The target is a putative repressor protein from Streptococcus.

Target sequence: MDETSALYTYSLLTLPHKKEVDQLTSRLLERQRKVSSLTAYKVLSVELAAGLGHSYYDNETDYETVYFDQDIQHDFASWVSGDSMEPKYPNGSVALMKQTGFDYDGAVYALMWNGKTYIKKVYREAEGLRLESINPDYEDLFAPYEDQPTIVGIVVGHFLPIEV

Starting minibinder sequence: DRRRLRELLALRIYFAQLRSQIFNPEFARNPEAQPLEKAIFEGQDAALREYERTGDRRAVDEFIAYLERLYEEKQRRAAERRAAAARR

Predicted starting complex, target first:
Amino acid sequence: MDETSALYTYSLLTLPHKKEVDQLTSRLLERQRKVSSLTAYKVLSVELAAGLGHSYYDNETDYETVYFDQDIQHDFASWVSGDSMEPKYPNGSVALMKQTGFDYDGAVYALMWNGKTYIKKVYREAEGLRLESINPDYEDLFAPYEDQPTIVGIVVGHFLPIEV
Amino acid sequence: DRRRLRELLALRIYFAQLRSQIFNPEFARNPEAQPLEKAIFEGQDAALREYERTGDRRAVDEFIAYLERLYEEKQRRAAERRAAAARR
């Protein structure tokens, strides 16, 4: 029934329409080849996942798929937003985390505090966590322990996605 | 699949919240050498890998129940210490 329809249908096209088909076909094949050489990463919003309710597991919020040319072991990935961790972690980069508790001072962690998610250098102090930005234009933040700041993971890698 | 990936992230966050409630005072002492915390991370990782592999929540639900019991035990011991301190 459809054994000849693609070739026959193409043969009936005008030259301009054949050209459009050829161009689309070439772009799709190039994309397939490029993607096949890359590692795919699923990037989720930690803030959306952390929601307030017992029912946010039913949320249909999509992840974003991005690509990079190295395969880096991680537990989850999140976007870096803003410039507080520049130059090392630029806005729009992906941070890769392994889930752990606090390990050592000065490592970069993803954490939750006051309903917000942060990627910062973290120092444990007697009454709370000190959160330091790599960008020197930002002042340190202090998250008292009574606010129950929560270490979600340690950053083990980062990259800027490769456009595909 | 997509739902499983979102559930994995939500579970990691919930586990982090439970752990911070169980071990909050101990973080002030640099707890990297804490054997119980290490065992909890290993158990968490095993449960999440099983869920990721199979889509079956049994191991994760059992681990959640385990952590909740640890939290309840911590609260119970704190209440006993307050009662003992008040006994004179």

All structures and binding outcomes here come from prediction, not from measurement.

What do R2→M and R12→Q do in the binder's first helix? Computed binding goes down. Both remove a positive charge, but neither the starting design nor the mutant docks reliably, so contacts cannot explain the drop.

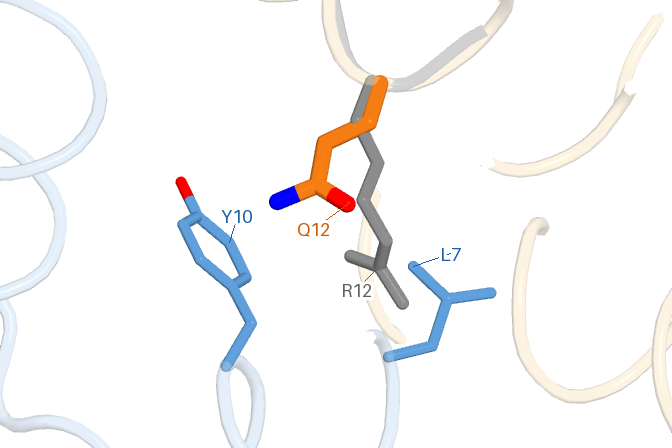
R12→Q near target L7 and Y10, with the old binder overlaid on the new pose, the old side chain gray, the new one orange and target residues blue. These views use one predicted model apiece and draw its polar contacts as dashes; the description keeps to bonds found in a majority of the models.

How about I13→V and A16→Q in the same helix? This mutant ranks worse than the start. Its position on the target is uncertain too, leaving the cause unknown.

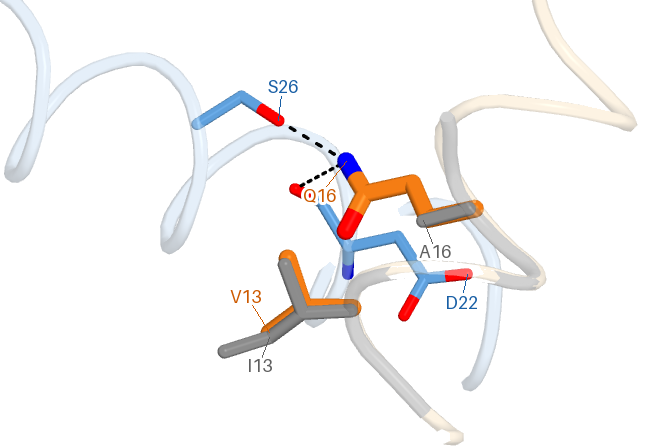
I13→V and A16→Q near target D22 and S26, with the old binder overlaid.

What happens with R2→E, R12→Y, A28→P and E32→Q? The set is computed to be unfavorable. It spans the first helix, the following loop and the second helix, and yields no trustworthy pose to interpret.

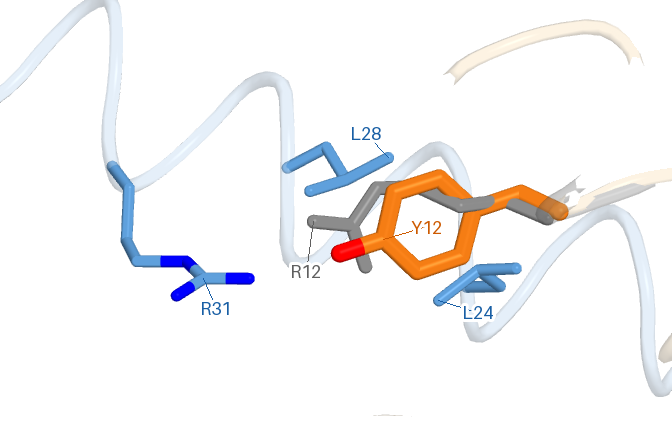
R12→Y near target L24, L28 and R31, with the old binder overlaid.

What about R12→L with R19→M? Computed binding falls. Two first-helix arginines become hydrophobic, and the binder still has no definite place on the target.

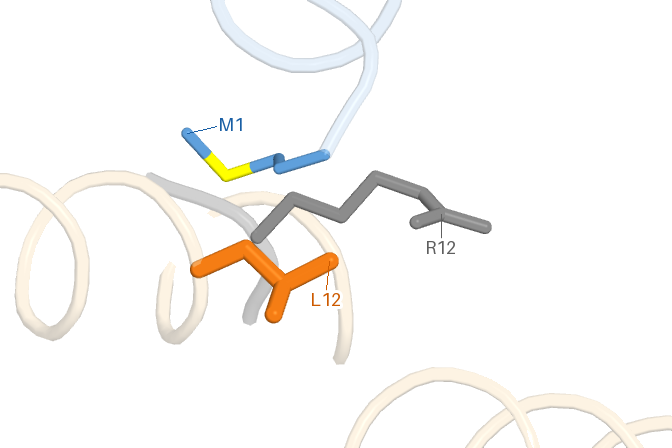
R12→L near target M1, with the old binder overlaid.

How do A16→T, N24→L, A28→W and P31→Q fare? They rank worse. Leucine and tryptophan make the loop more hydrophobic, but docking stays too uncertain to say why the mutant loses.

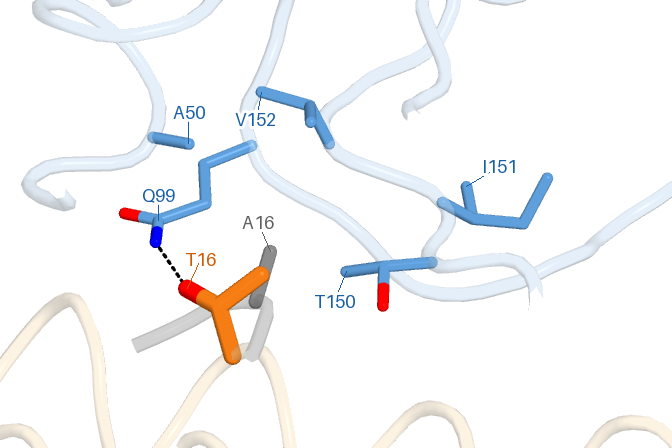
A16→T with target A50, Q99, T150, I151 and V152.

What comes of Y14→R and N24→F? Computed binding goes up sharply, and this mutant becomes the parent sequence. The binder now has a defined pose, with F24 in its loop resting against target L129, Y145 and I151. A large aromatic ring suits that hydrophobic patch much better than a small polar amide would. R14, in the first helix, makes no consistent contact, so F24 is the likelier cause, although the two are not tested separately.

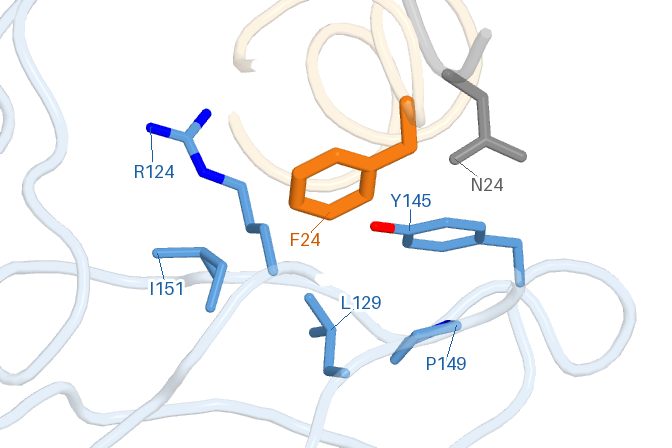
N24→F with target R124, L129, Y145, P149 and I151.

What do L5→F and I13→L do to the first helix? The mutant ranks better, and both are kept. Binder F5 retains the leucine's contacts with target K42 and Y63 and also reaches L44. At position 13, isoleucine lay against target V46, A49, A50 and M112, while leucine meets G51, L52, M112 and V152. Packing on target T150 passes from binder Q17 to S20. The pair may simply fit these largely nonpolar surfaces more closely.

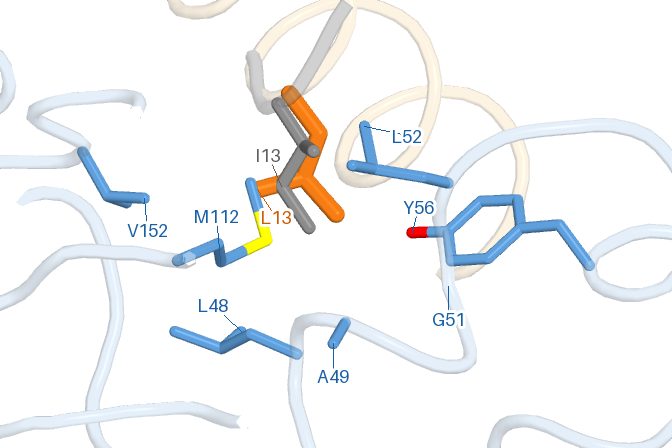
I13→L with target L48, A49, G51, L52, Y56, M112 and V152.

And L9→M with E32→L? These are computed to be favorable and join the parent sequence. Binder position 9 keeps target L44 and trades Y56 for F76, perhaps because flexible methionine settles well against that ring. Position 32, in the second helix, has no stable contact either way. Elsewhere, binder A28 gains target A126, while binder Q44 loses a hydrogen bond to target Q99.

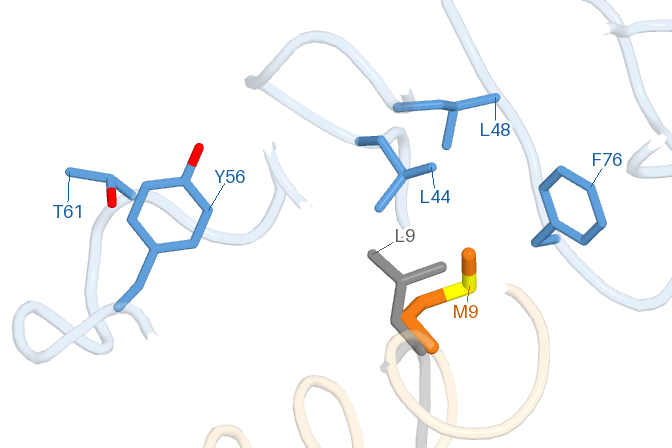
L9→M with target L44, L48, Y56, T61 and F76.

What is the effect of F27→E and Q34→P? Computed binding drops. In the binder's loop, F27 lay against target F102 and R124, and glutamate holds neither. Proline gives up Q34's faint contacts in the same area and may disturb the second helix. Binder Q44 regains its hydrogen bond, but F24 loses target F102 and R19 loses its bond to the target's T100 backbone. Weaker packing around F102 is a plausible cause.

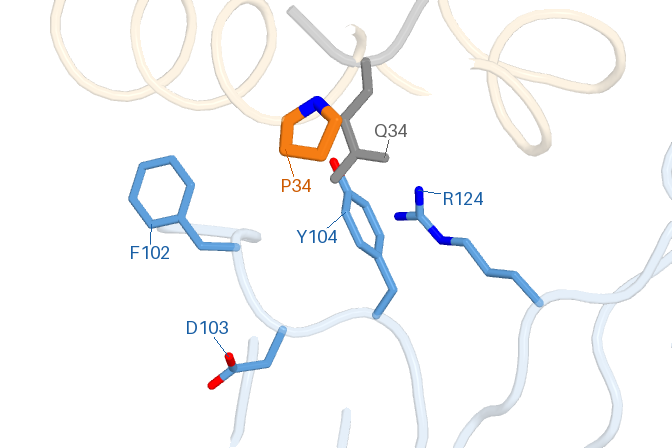
Q34→P with target F102, D103, Y104 and R124.

How does the binder take L13→V, Q17→L, R19→E and F41→V? It ranks worse. Position 13 shifts from target L52 and V152 to Y56 and M112, while position 17 only grazes target T150, as before. E19 loses the arginine's hydrogen bond to the target's T100 backbone and its packing on F102. In the second helix, F41 covered target Q99, T100 and G101, but the smaller valine reaches only T100. Binder D45 also ends up near target D75, a like charge. Any of these could contribute.

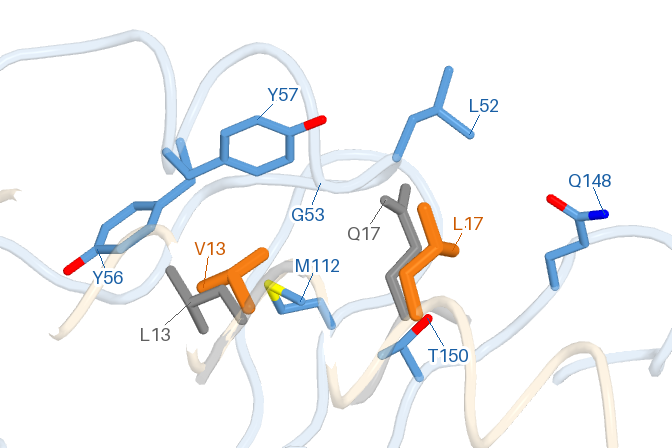
L13→V and Q17→L with target L52, G53, Y56, Y57, M112, Q148 and T150.

What about two tyrosines, Q21→Y and F27→Y? The pair is computed to be unfavorable. Binder Y21 still touches target Q148 but lacks the glutamine's hydrogen bond, and Y27 keeps target R124 while losing F102. Binder F24, A28 and F41 each lose a contact too, suggesting that the loop and its surroundings sit less snugly.

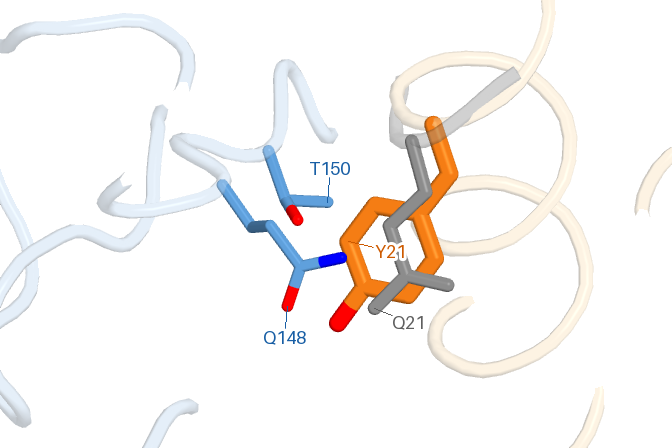
Q21→Y with target Q148 and T150.

Where do R2→H and L48→A lead? Computed binding goes down. Binder R2 packed on target Y63 and hydrogen-bonded to its backbone; histidine still bonds to Y63 and adds E60. Alanine loses L48's light touch on target Q99. These local changes explain little. More may be due to binder R12 losing its packing and salt bridge with target D75, though binder R49 forms a bridge there instead.

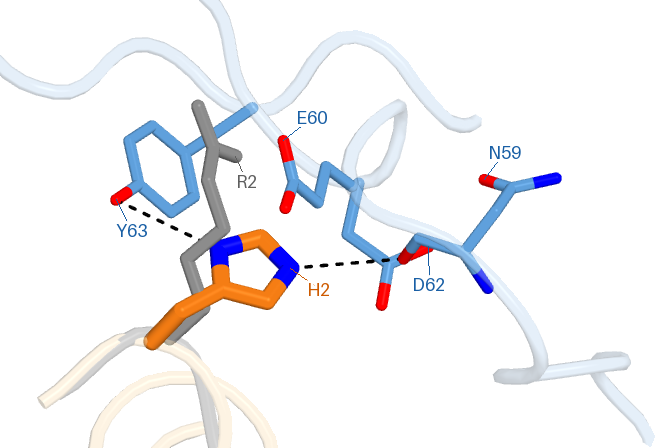
R2→H with target N59, E60, D62 and Y63.

What happens with R12→K and F24→N? The mutant ranks far worse and no longer docks reliably. Binder R12 had a salt bridge to target D75 and hydrogen bonds to Q99, while F24 contacted target F102, R124, L129, Y145 and I151. Lysine keeps the charge but lacks arginine's broad hydrogen-bonding head, and asparagine cannot replace the ring. The result fits an anchoring role for F24, though both substitutions may matter.

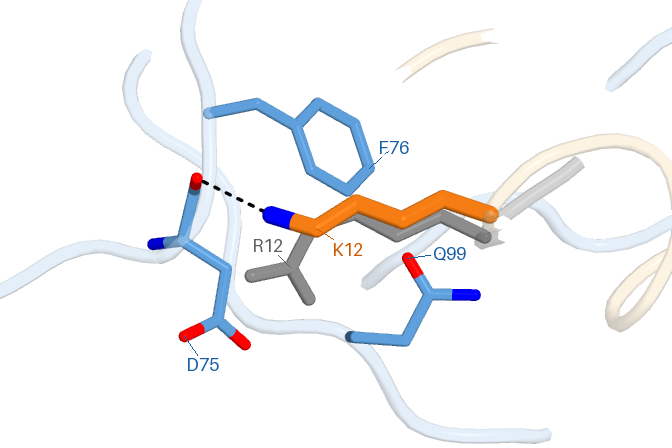
R12→K with target D75, F76 and Q99.

And R12→N with F41→L? Computed binding falls steeply. The short, neutral asparagine leaves target D75 and Q99 and bonds to the backbone of G51 instead. L41 keeps only target T100 of the three residues F41 covered, and binder R19 loses its backbone partner at T100. With F24 still present, this suggests that the target surface around D75 and Q99 also matters.

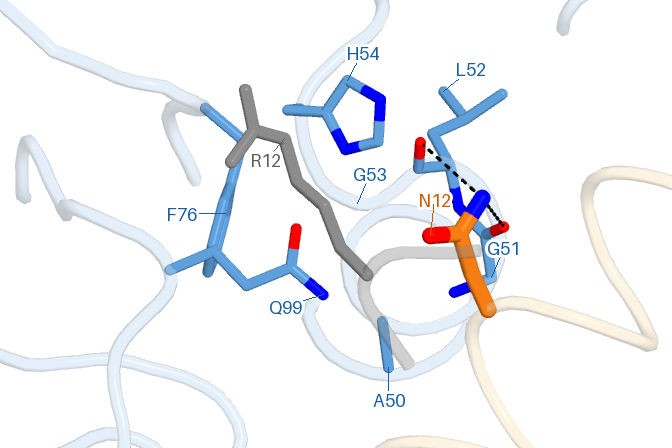
R12→N with target A50, G51, L52, G53, H54, F76 and Q99.

What do R19→T, Q21→R, F23→Q and D45→R do together? They rank better and enter the parent sequence. T19 and R21 give up hydrogen bonds to target T100 and Q148 respectively, leaving only light contacts, but two previously idle positions engage. Binder Q23, at the end of the first helix, packs on target G101 and F102 and hydrogen-bonds to the F102 backbone. Binder R45, in the second helix, forms a salt bridge with target D75 and lies against Q99 and K98, despite the lysine's like charge.

Meanwhile, binder R12 loses its own bridge to D75 and one hydrogen bond to Q99, but bonds to the D75 backbone and packs on target F76. Binder R6 loses a bridge to target D62. The new contacts of Q23 and R45 probably outweigh the losses, though neither is tested alone.

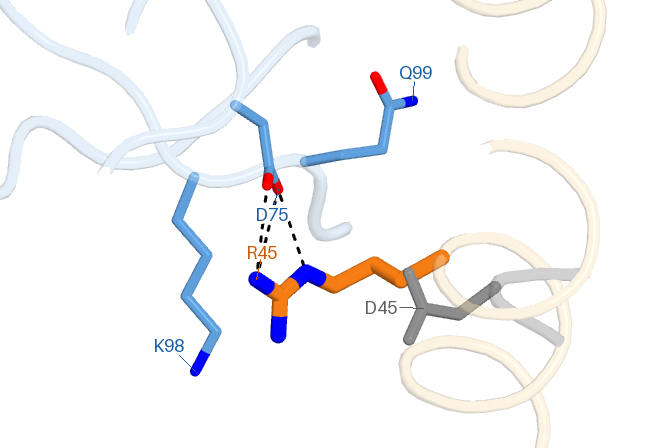
D45→R with target D75, K98 and Q99.

How do A28→P and E80→A compare? Computed binding is about unchanged, so the parent sequence stays. Proline drops A28's contact with target R124, but the backbones of binder Q23 and E26 hydrogen-bond to that arginine, while binder F41 loses some packing. These shifts may cancel. Position 80, in the third helix, has no lasting contact in either form.

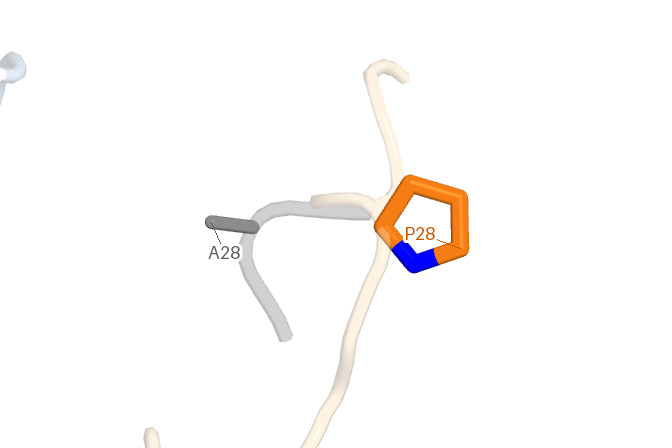
A28→P with the old binder overlaid and no target residue close enough to draw.

What about E42→D and Q44→V in the second helix? The mutant ranks about the same and is not kept. Neither acid at position 42 engages the target consistently, and valine packs on target Q99 as glutamine did. Binder R12 and R45 gain hydrogen bonds to Q99, perhaps offsetting packing lost by binder Q23 and F41.

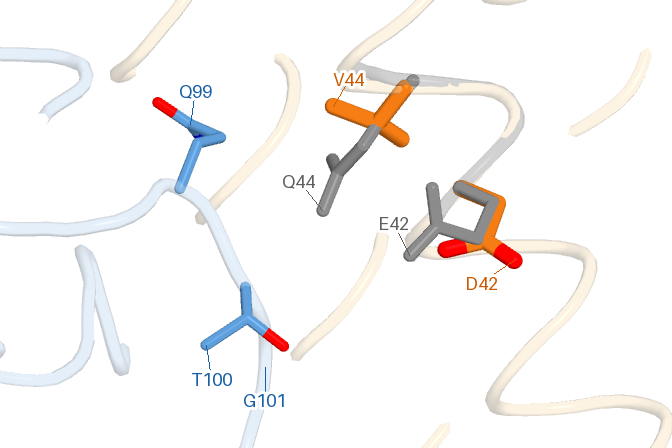
Q44→V and E42→D with target Q99, T100 and G101.

The best design overall carries L5→F, L9→M, I13→L, Y14→R, R19→T, Q21→R, F23→Q, N24→F, E32→L and D45→R. It ranks far better than the start and has a confidently predicted interface.

Final sequence: DRRRFRELMALRLRFAQLTSRIQFPEFARNPLAQPLEKAIFEGQRAALREYERTGDRRAVDEFIAYLERLYEEKQRRAAERRAAAARR

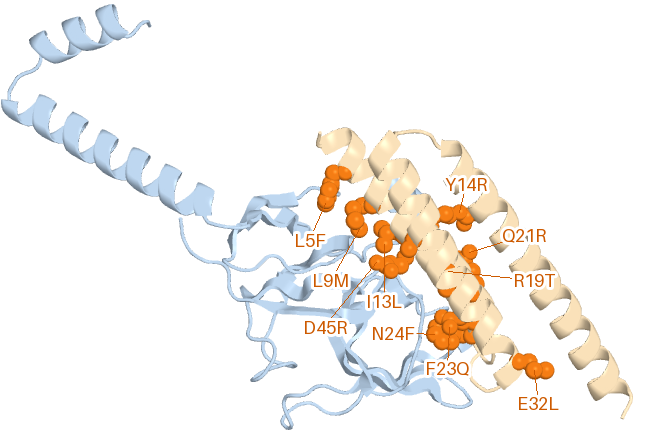
The whole final complex, with the target pale blue, the binder pale orange and the side chains that differ from the start as orange spheres.

For this target, the predictions favor an aromatic ring at binder position 24, set against target F102, L129, Y145 and I151. Along the first helix, they favor hydrophobic F5, M9 and L13, which in the final pose cover target L44, Y63, F76 and L48, with binder R2 pairing with target D62. Around target D75 and Q99, they favor long, positive arginines at binder positions 12 and 45. The target's G101 to D103 loop is met by binder F41's ring and by Q23's hydrogen bond to the backbone.

The predictions argue against replacing binder R12, returning position 24 to asparagine, shrinking F41, changing F27 to glutamate or tyrosine, or putting valine at 13. Each appears only in mutants that rank worse, though always alongside other substitutions. Binder positions 42, 44 and 80 look more forgiving.